Fitting a nanobody to the helices of a tail assembly chaperone

The helical site on this tail assembly chaperone mixes greasy side chains with amides and acids. A binder has to cover the nonpolar surface while supplying partners for any polar groups it takes out of water.

Target sequence: MQSLNFKTPLKTYAINNDESTVIKINTTDYSLVERINKLTERTEALVQKYKNMKPEDVTFEIFLDVDKEIRKEIDYVLGAGVSQGAFGDVNCLSICDDGSMIFENFLNCVVPVIVSDIENAHAQQSKHIEKYLNQAKRLAK

Starting nanobody: QVQLVESGGALVQPGGSLRLSCAASGFTVRFYFMRWYRQAPGKEREWVAGMGLLGKSPSYEDSVKGRFTISRDDARNTVYLQMNSLKPEDTAVYYCNVGRRSDYWGQGTQVTVSS

Backbone model:
Amino acid sequence: MQSLNFKTPLKTYAINNDESTVIKINTTDYSLVERINKLTERTEALVQKYKNMKPEDVTFEIFLDVDKEIRKEIDYVLGAGVSQGAFGDVNCLSICDDGSMIFENFLNCVVPVIVSDIENAHAQQSKHIEKYLNQAKRLAK
Amino acid sequence: QVQLVESGGALVQPGGSLRLSCAASGFTVRFYFMRWYRQAPGKEREWVAGMGLLGKSPSYEDSVKGRFTISRDDARNTVYLQMNSLKPEDTAVYYCNVGRRSDYWGQGTQVTVSS
């Protein structure tokens, strides 16, 4: 089997200091910021739909279905296996000691860090492009 | 580079209103915890209001609940503090804060409530 290797701008994040649970992100992929934005919007909408239901209409099946949908959204944006590593078999709507849902604590922890790294990488990339364009301008004389 | 610039502080009479603004650059406010703090002369800086990124209602210190409203304009990358029914004890320098990898602060804007 032949391995083809090339350098990538992937950055790895460990969750709760557990190196077996990692998120790998291409921090130069600025389109990821828009996908993260949609992740936060979709998960908020799912939670609001659940919270707006009448108590008699809330079933364990709905609770499980919302968990599955949130996990799918997280894994689609942040990578396969991320939700399983972060939440295990615990329903991600479960309430933590601070009164927040587990998935809310997860996203509120992860999103600012990842977006900050993407924004910093973008700023560095813009400086490199500006330098390159300035060199091209001098040579065009 | 991360920068926060507060504005809108003024001298107002008790019962009056002000809107403070916090213009942010170097980051996108919607993805971060944004907070307002205040510091009266001779006192420690105290938290006033905050808004998170997901699933959390804005939160307020007890003495300002119902009078102050934090909000965000994502298009302008700006956070606001609407302050109504102002009291002399609200007199302070008001600071905007973002928690990223470390805390970033603006320079502050002076609010003075006196007759």
């Amino acid at each position: 089997m032949q391995s083809l290797n090339f350098k990538t701008p992937l950055k790895t994040y460990a969750i709760n200091n557990d190196e077996s649970t990692v998120i790998k992100i291409n921090t130069t992929d600025y389109s990821l910021v828009e996908r993260i934005n949609k992740l936060t919007e979709r998960t908020e909408a799912l939670v609001q739909k659940y919270k707006n239901m009448k108590p008699e209409d809330v079933t364990f099946e709905i609770f499980l279905d919302v968990d599955k949908e949130i996990r799918k959204e997280i894994d689609y944006v942040l990578g396969a296996g991320v939700s399983q590593g972060a939440f295990g078999d615990v329903n991600c709507l479960s309430i933590c000691d601070d009164g927040s849902m587990i998935f809310e604590n997860f996203l509120n922890c992860v999103v600012p860090v990842i977006v900050s790294d993407i924004e910093n990488a973008h700023a560095q990339q813009s400086k490199h492009i500006e330098k390159y364009l300035n060199q091209a301008k001098r040579l065009a004389k | 580079q991360v920068q926060l610039v507060e504005s809108g502080g003024a001298l107002v009479q008790p019962g009056g209103s002000l809107r403070l603004s916090c213009a942010a650059s170097g980051f996108t406010v919607r993805f971060y915890f944004m907070r307002w703090y205040r510091q009266a002369p001779g006192k420690e800086r105290e938290w006033v209001a905050g808004m998170g990124l997901l699933g959390k209602s804005p939160s307020y210190e007890d003495s300002v609940k119902g009078r102050f409203t934090i909000s965000r304009d994502d298009a302008r990358n700006t956070v606001y503090l609407q302050m109504n029914s102002l009291k002399p004890e609200d007199t302070a320098v008001y600071y905007c804060n973002v928690g990223r990898r470390s805390d970033y602060w603006g320079q502050g804007t002076q609010v003075t409530v006196s007759s």

All structures and effects on binding here are computed, and none has been tested by experiment. Numbering runs sequentially along each chain, without an antibody scheme. Replacements are always in the nanobody, and each mutant is built from and compared with the incumbent, the best design so far.

Problem: What does F31→L/S57→N do across CDR1 and CDR2?

Solution: It underperforms in silico, with no reliable pose. Binder F31 lies against target V33, N37, V111 and V115, while binder S57 has no steady partner. Leucine may be too small to replace the ring.

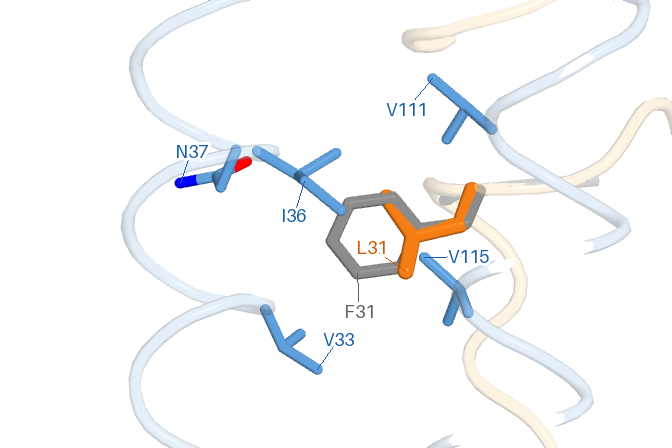
F31→L overlaid on the incumbent's pose near target V33, V111 and V115, with the old side chain gray, the new orange and target residues blue. Each close-up shows one of several predicted models, with close polar atoms joined by dashes; the text counts only contacts that most of the models share.

Problem: How does R30→E/Y32→L fare in CDR1?

Solution: Predicted affinity decreases, and the pose becomes uncertain. Binder R30 hydrogen-bonds to target N37. Binder Y32 covers target P112 and bonds to E119 and the S116 backbone, and leucine has no hydroxyl to offer them.

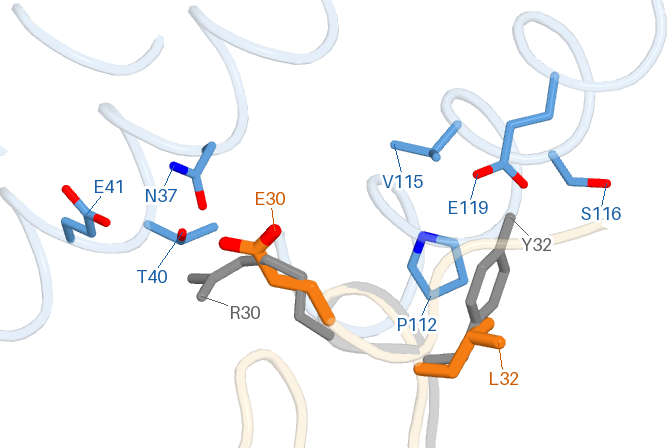
R30→E/Y32→L overlaid on the incumbent's pose near target N37, P112, S116 and E119.

Problem: What about Y32→F/F33→L/R101→I, spanning CDR1 and CDR3?

Solution: The mutant comes out behind in the prediction and cannot be placed reliably. It removes the tyrosine hydroxyl, the ring resting on target N108 and the arginine paired with target D117. Any of these could matter.

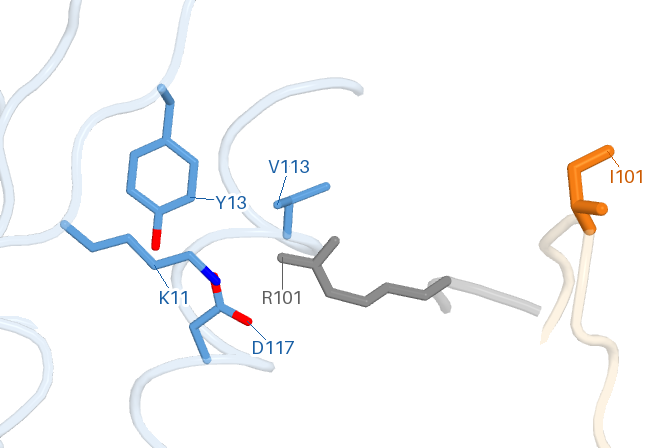
R101→I overlaid on the incumbent's pose near target K11 and D117.

Problem: How does CDR1 respond to F27→A/R30→V?

Solution: The mutant underperforms in silico, without a dependable pose. Valine's side chain cannot hydrogen-bond to target N37. Binder F27 only grazes target E119, but might support the loop's shape.

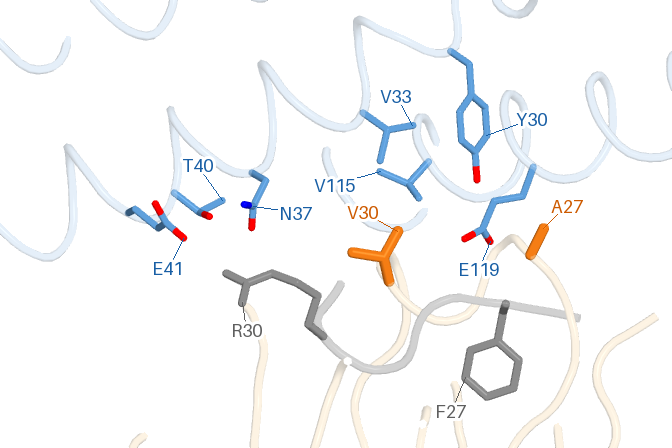
F27→A/R30→V overlaid on the incumbent's pose near target N37 and E119.

Problem: What follows from L54→Q/R101→G in CDR2 and CDR3?

Solution: Predicted affinity falls, and no clear pose emerges. Binder L54 nestles among target T40, E44, F103, E104 and L107, where a polar amide may be costly to bury. Glycine also forfeits the salt bridge to target D117.

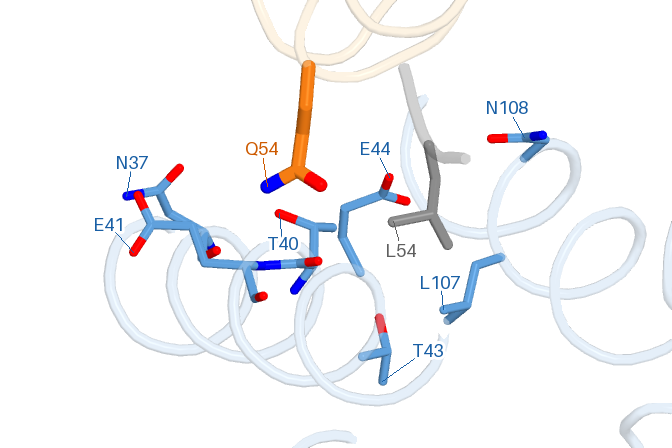
L54→Q overlaid on the incumbent's pose near target T40, E44 and L107.

Problem: What happens with two amides, Y32→N/L54→Q?

Solution: They come out behind in the prediction, with placement unresolved. Both replace side chains that cover nonpolar surface, around target P112 and F103 respectively, so poorer burial is a plausible cause.

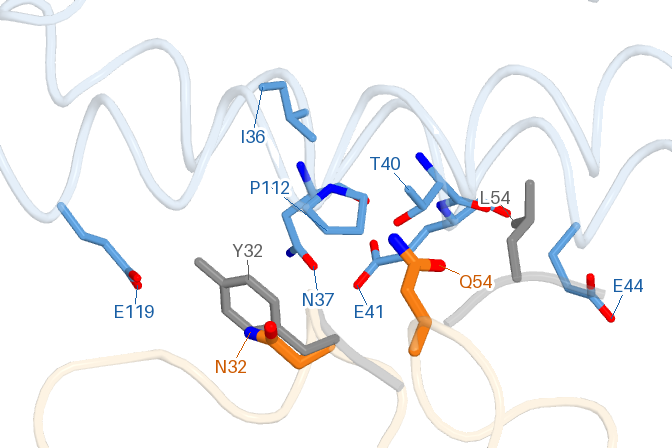
Y32→N/L54→Q overlaid on the incumbent's pose near target T40, E44, P112 and E119.

Problem: How does F31→V/R101→F compare?

Solution: It underperforms in silico and yields no trustworthy pose. Valine probably covers less of target V33, V111 and V115, and phenylalanine cannot pair with target D117.

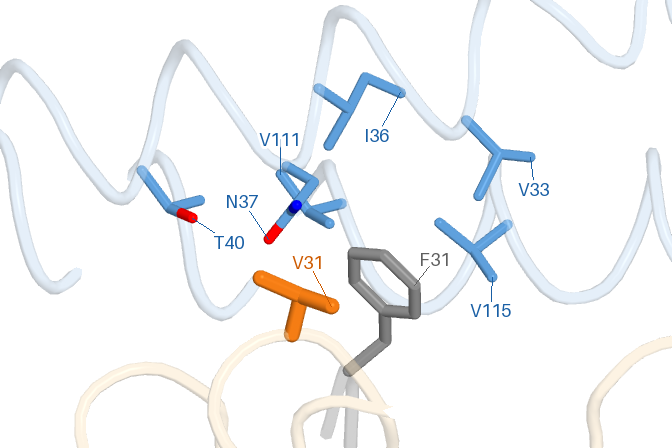
F31→V near target V33, I36, V111 and V115.

Problem: What does F33→P/G55→K do to CDR1 and CDR2?

Solution: Predicted affinity increases greatly, making this the incumbent. Binder P33 keeps the contact with target N108 and adds P112. Where glycine only brushed the surface, binder K55 forms a backbone hydrogen bond with target E44, as does neighboring K56. Binder Y32 also reaches target V115, and binder L53 reaches L107.

Proline may stiffen its loop, and lysine may suit the acidic surroundings, but their contributions cannot be separated.

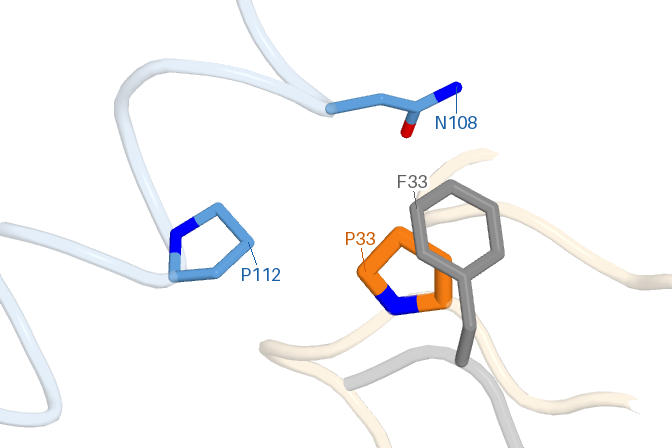
F33→P near target N108 and P112.

Problem: What comes of L53→Y/R100→K in CDR2 and CDR3?

Solution: The mutant falls far behind in the prediction. Tyrosine keeps leucine's packing and adds a hydrogen bond to target T40, while lysine bonds to target S116 and E119. However, binder L54, K56 and S57 lose contacts with target F103, E44 and E104 respectively. The larger ring may displace CDR2.

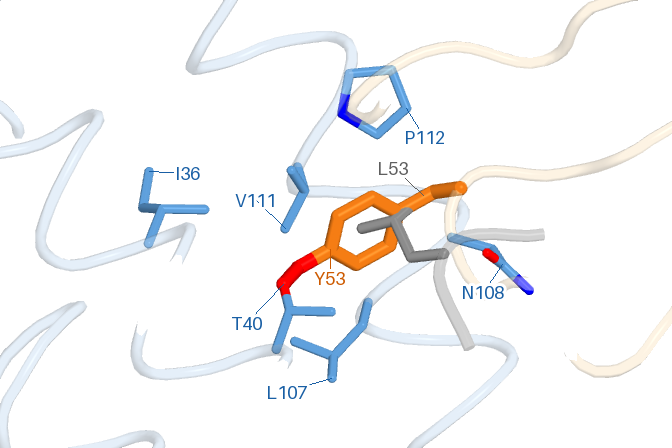
L53→Y near target T40, L107, N108 and V111.

Problem: How does F27→N/R101→I fare?

Solution: It underperforms badly in silico, leaving the pose uncertain. Both original residues only skim the target in this incumbent, so contacts do not explain the drop. Altered loop shape is possible.

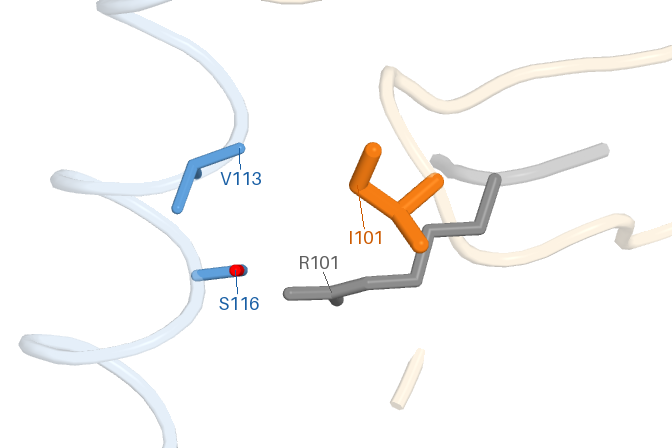
R101→I overlaid on the incumbent's pose near target V113 and S116.

Problem: What is the effect of Y32→M/S57→K?

Solution: Predicted affinity decreases sharply. Methionine still covers target P112, V115 and S116 but loses tyrosine's hydrogen bonds. Lysine finds no steady partner, giving up serine's bond to target E104, and binder K55 releases target E44. Keeping the packing alone appears insufficient.

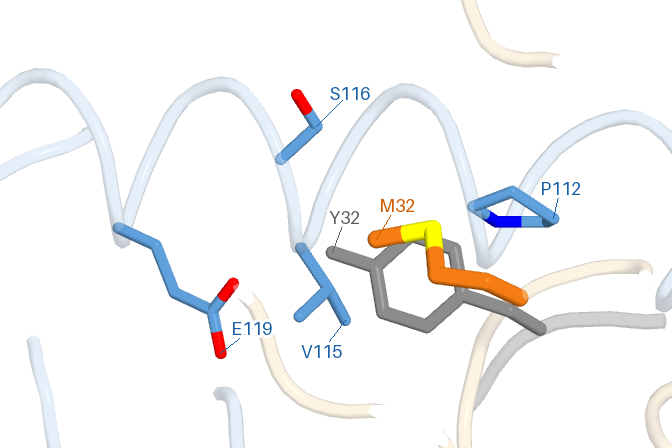
Y32→M near target P112, V115, S116 and E119.

Problem: What about G26→S/K56→R in CDR1 and CDR2?

Solution: This pair comes out behind in the prediction. Serine, like glycine, hardly meets the target. Arginine gains a salt bridge to target E104 but abandons E44 and Q48 and approaches positively charged K51, which may outweigh the gain.

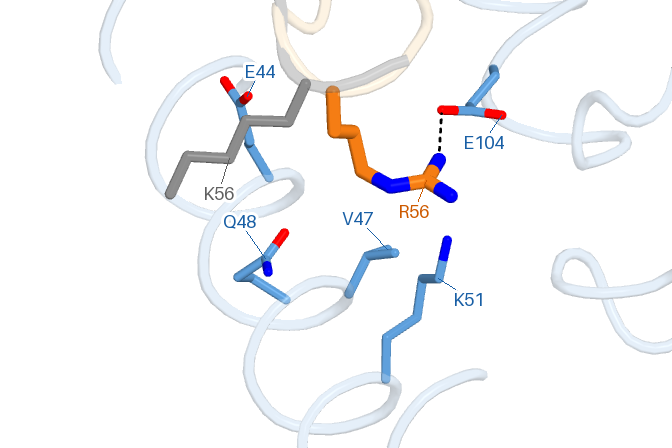
K56→R near target E44, Q48, K51 and E104.

Problem: How does F31→L/S57→G compare?

Solution: It underperforms in silico by a wide margin. Leucine keeps target V111 and V115 and picks up T40, but leaves V33 and I36. Glycine drops the bond to target E104, and binder L53 slips off target T40 and L107. A new salt bridge from binder R30 to target E44 apparently cannot compensate.

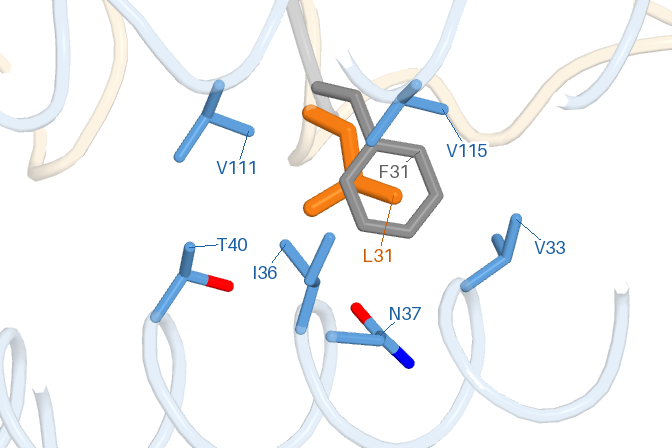
F31→L near target V33, I36, T40, V111 and V115.

Problem: What happens with Y32→M/L54→R?

Solution: Predicted affinity drops steeply, with no credible pose. The tyrosine hydroxyl goes, and a charge replaces the leucine touching target F103. Although target E44 and E104 are close, this spot may prefer a nonpolar group.

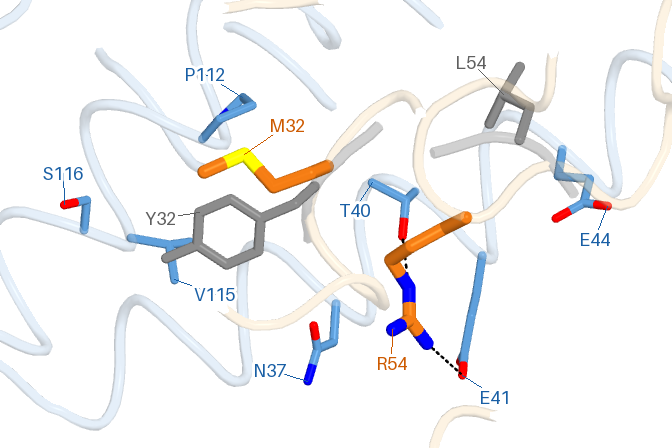
Y32→M/L54→R near target E44, P112, V115 and S116.

Problem: What does R30→K/S57→N do?

Solution: It outperforms in silico and becomes the incumbent. Lysine retains the hydrogen bond to target N37, though with less packing. Asparagine keeps serine's bond to target E104, rests against that residue and also bonds to target K51, plausibly because an amide both donates and accepts. The same asparagine lost earlier alongside F31→L, so context seems to matter.

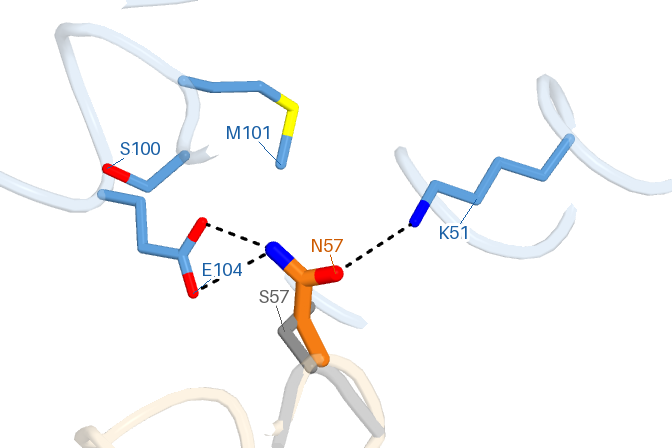
S57→N near target K51, S100 and E104.

Problem: What follows from K56→S/G99→E in CDR2 and CDR3?

Solution: Predicted affinity is essentially unchanged, so the incumbent stays. Serine keeps the backbone bond to target E44 and adds a side-chain bond, but gives up lysine's packing on E44 and Q48. Glutamate finds no steady partner, and binder N57 loses target K51. These shifts may cancel.

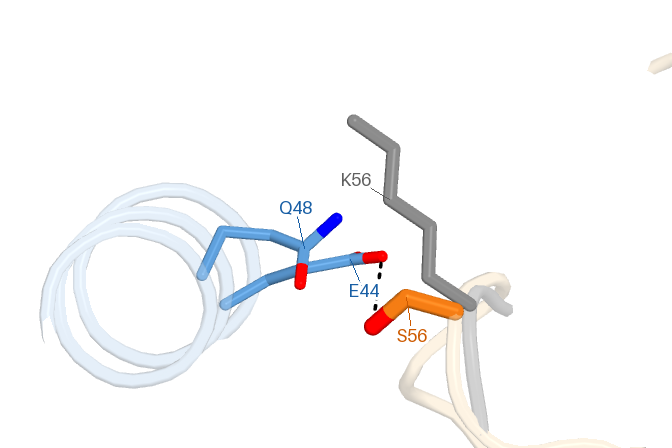
K56→S near target E44 and Q48.

Problem: How does K56→S/P58→T/R101→G fare?

Solution: It comes out ahead in the prediction and is carried forward. Serine bonds to target E44, while threonine, like proline, has no steady contact. Glycine sheds both arginine's salt bridge to target D117 and its possible repulsion from target K11. Binder N57 trades target K51 for S100 and N108, and binder L53 gains target P112, although binder L54 leaves E104. The loops may seat better, but no single replacement can be credited.

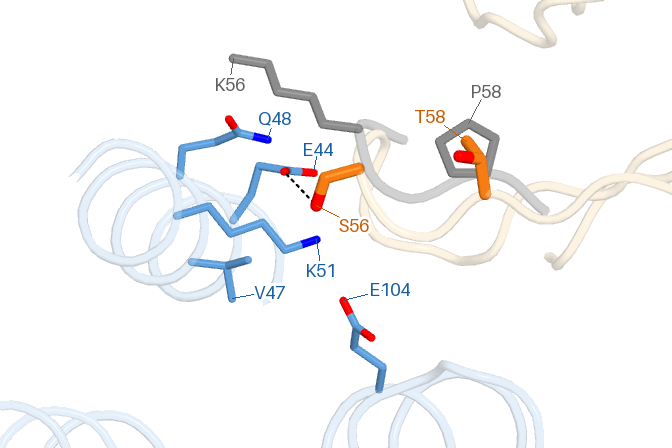
K56→S/P58→T near target E44, Q48, K51 and E104.

This last mutant is the best overall, far ahead of the start in the prediction and with a confidently modeled interface. It carries R30→K/F33→P/G55→K/K56→S/S57→N/P58→T/R101→G.

Final nanobody: QVQLVESGGALVQPGGSLRLSCAASGFTVKFYPMRWYRQAPGKEREWVAGMGLLKSNTSYEDSVKGRFTISRDDARNTVYLQMNSLKPEDTAVYYCNVGRGSDYWGQGTQVTVSS

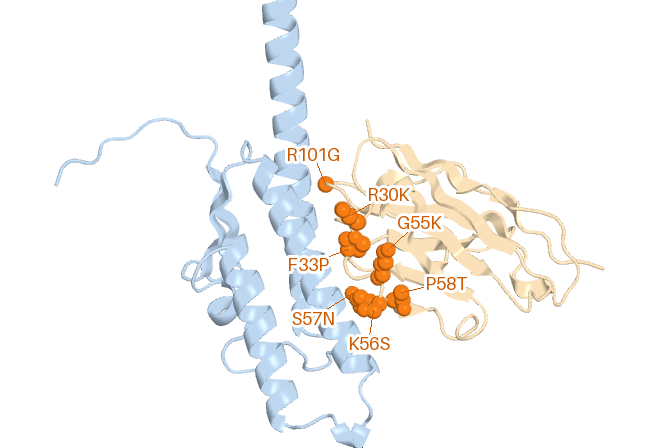
The final complex, with the target pale blue, the binder pale orange and side chains that differ from the start as orange spheres.

The predictions favor a nonpolar core with well-placed hydrogen bonds around it. Binder F31 supplies a ring for target V33, I36, V111 and V115, and binder Y32 combines packing on target P112 and V115 with bonds to S116 and E119. Binder P33 fits against target N108 and P112, while leucines at binder 53 and 54 cover target L107, V111 and F103.

At the rim, the favored design has a donor at binder 30 for target N37, the backbone of binder K55 and a small hydroxyl at 56 for target E44, and an amide at binder 57 for target S100, E104 and N108. Binder T28 and R100 engage target E119.

Since replacements always came in groups, the cautions are inferences. The predictions argue against shrinking binder F31, removing the Y32 hydroxyl, enlarging L53, making L54 polar or replacing F27. They also discourage chasing a new salt bridge at the expense of the contacts around it.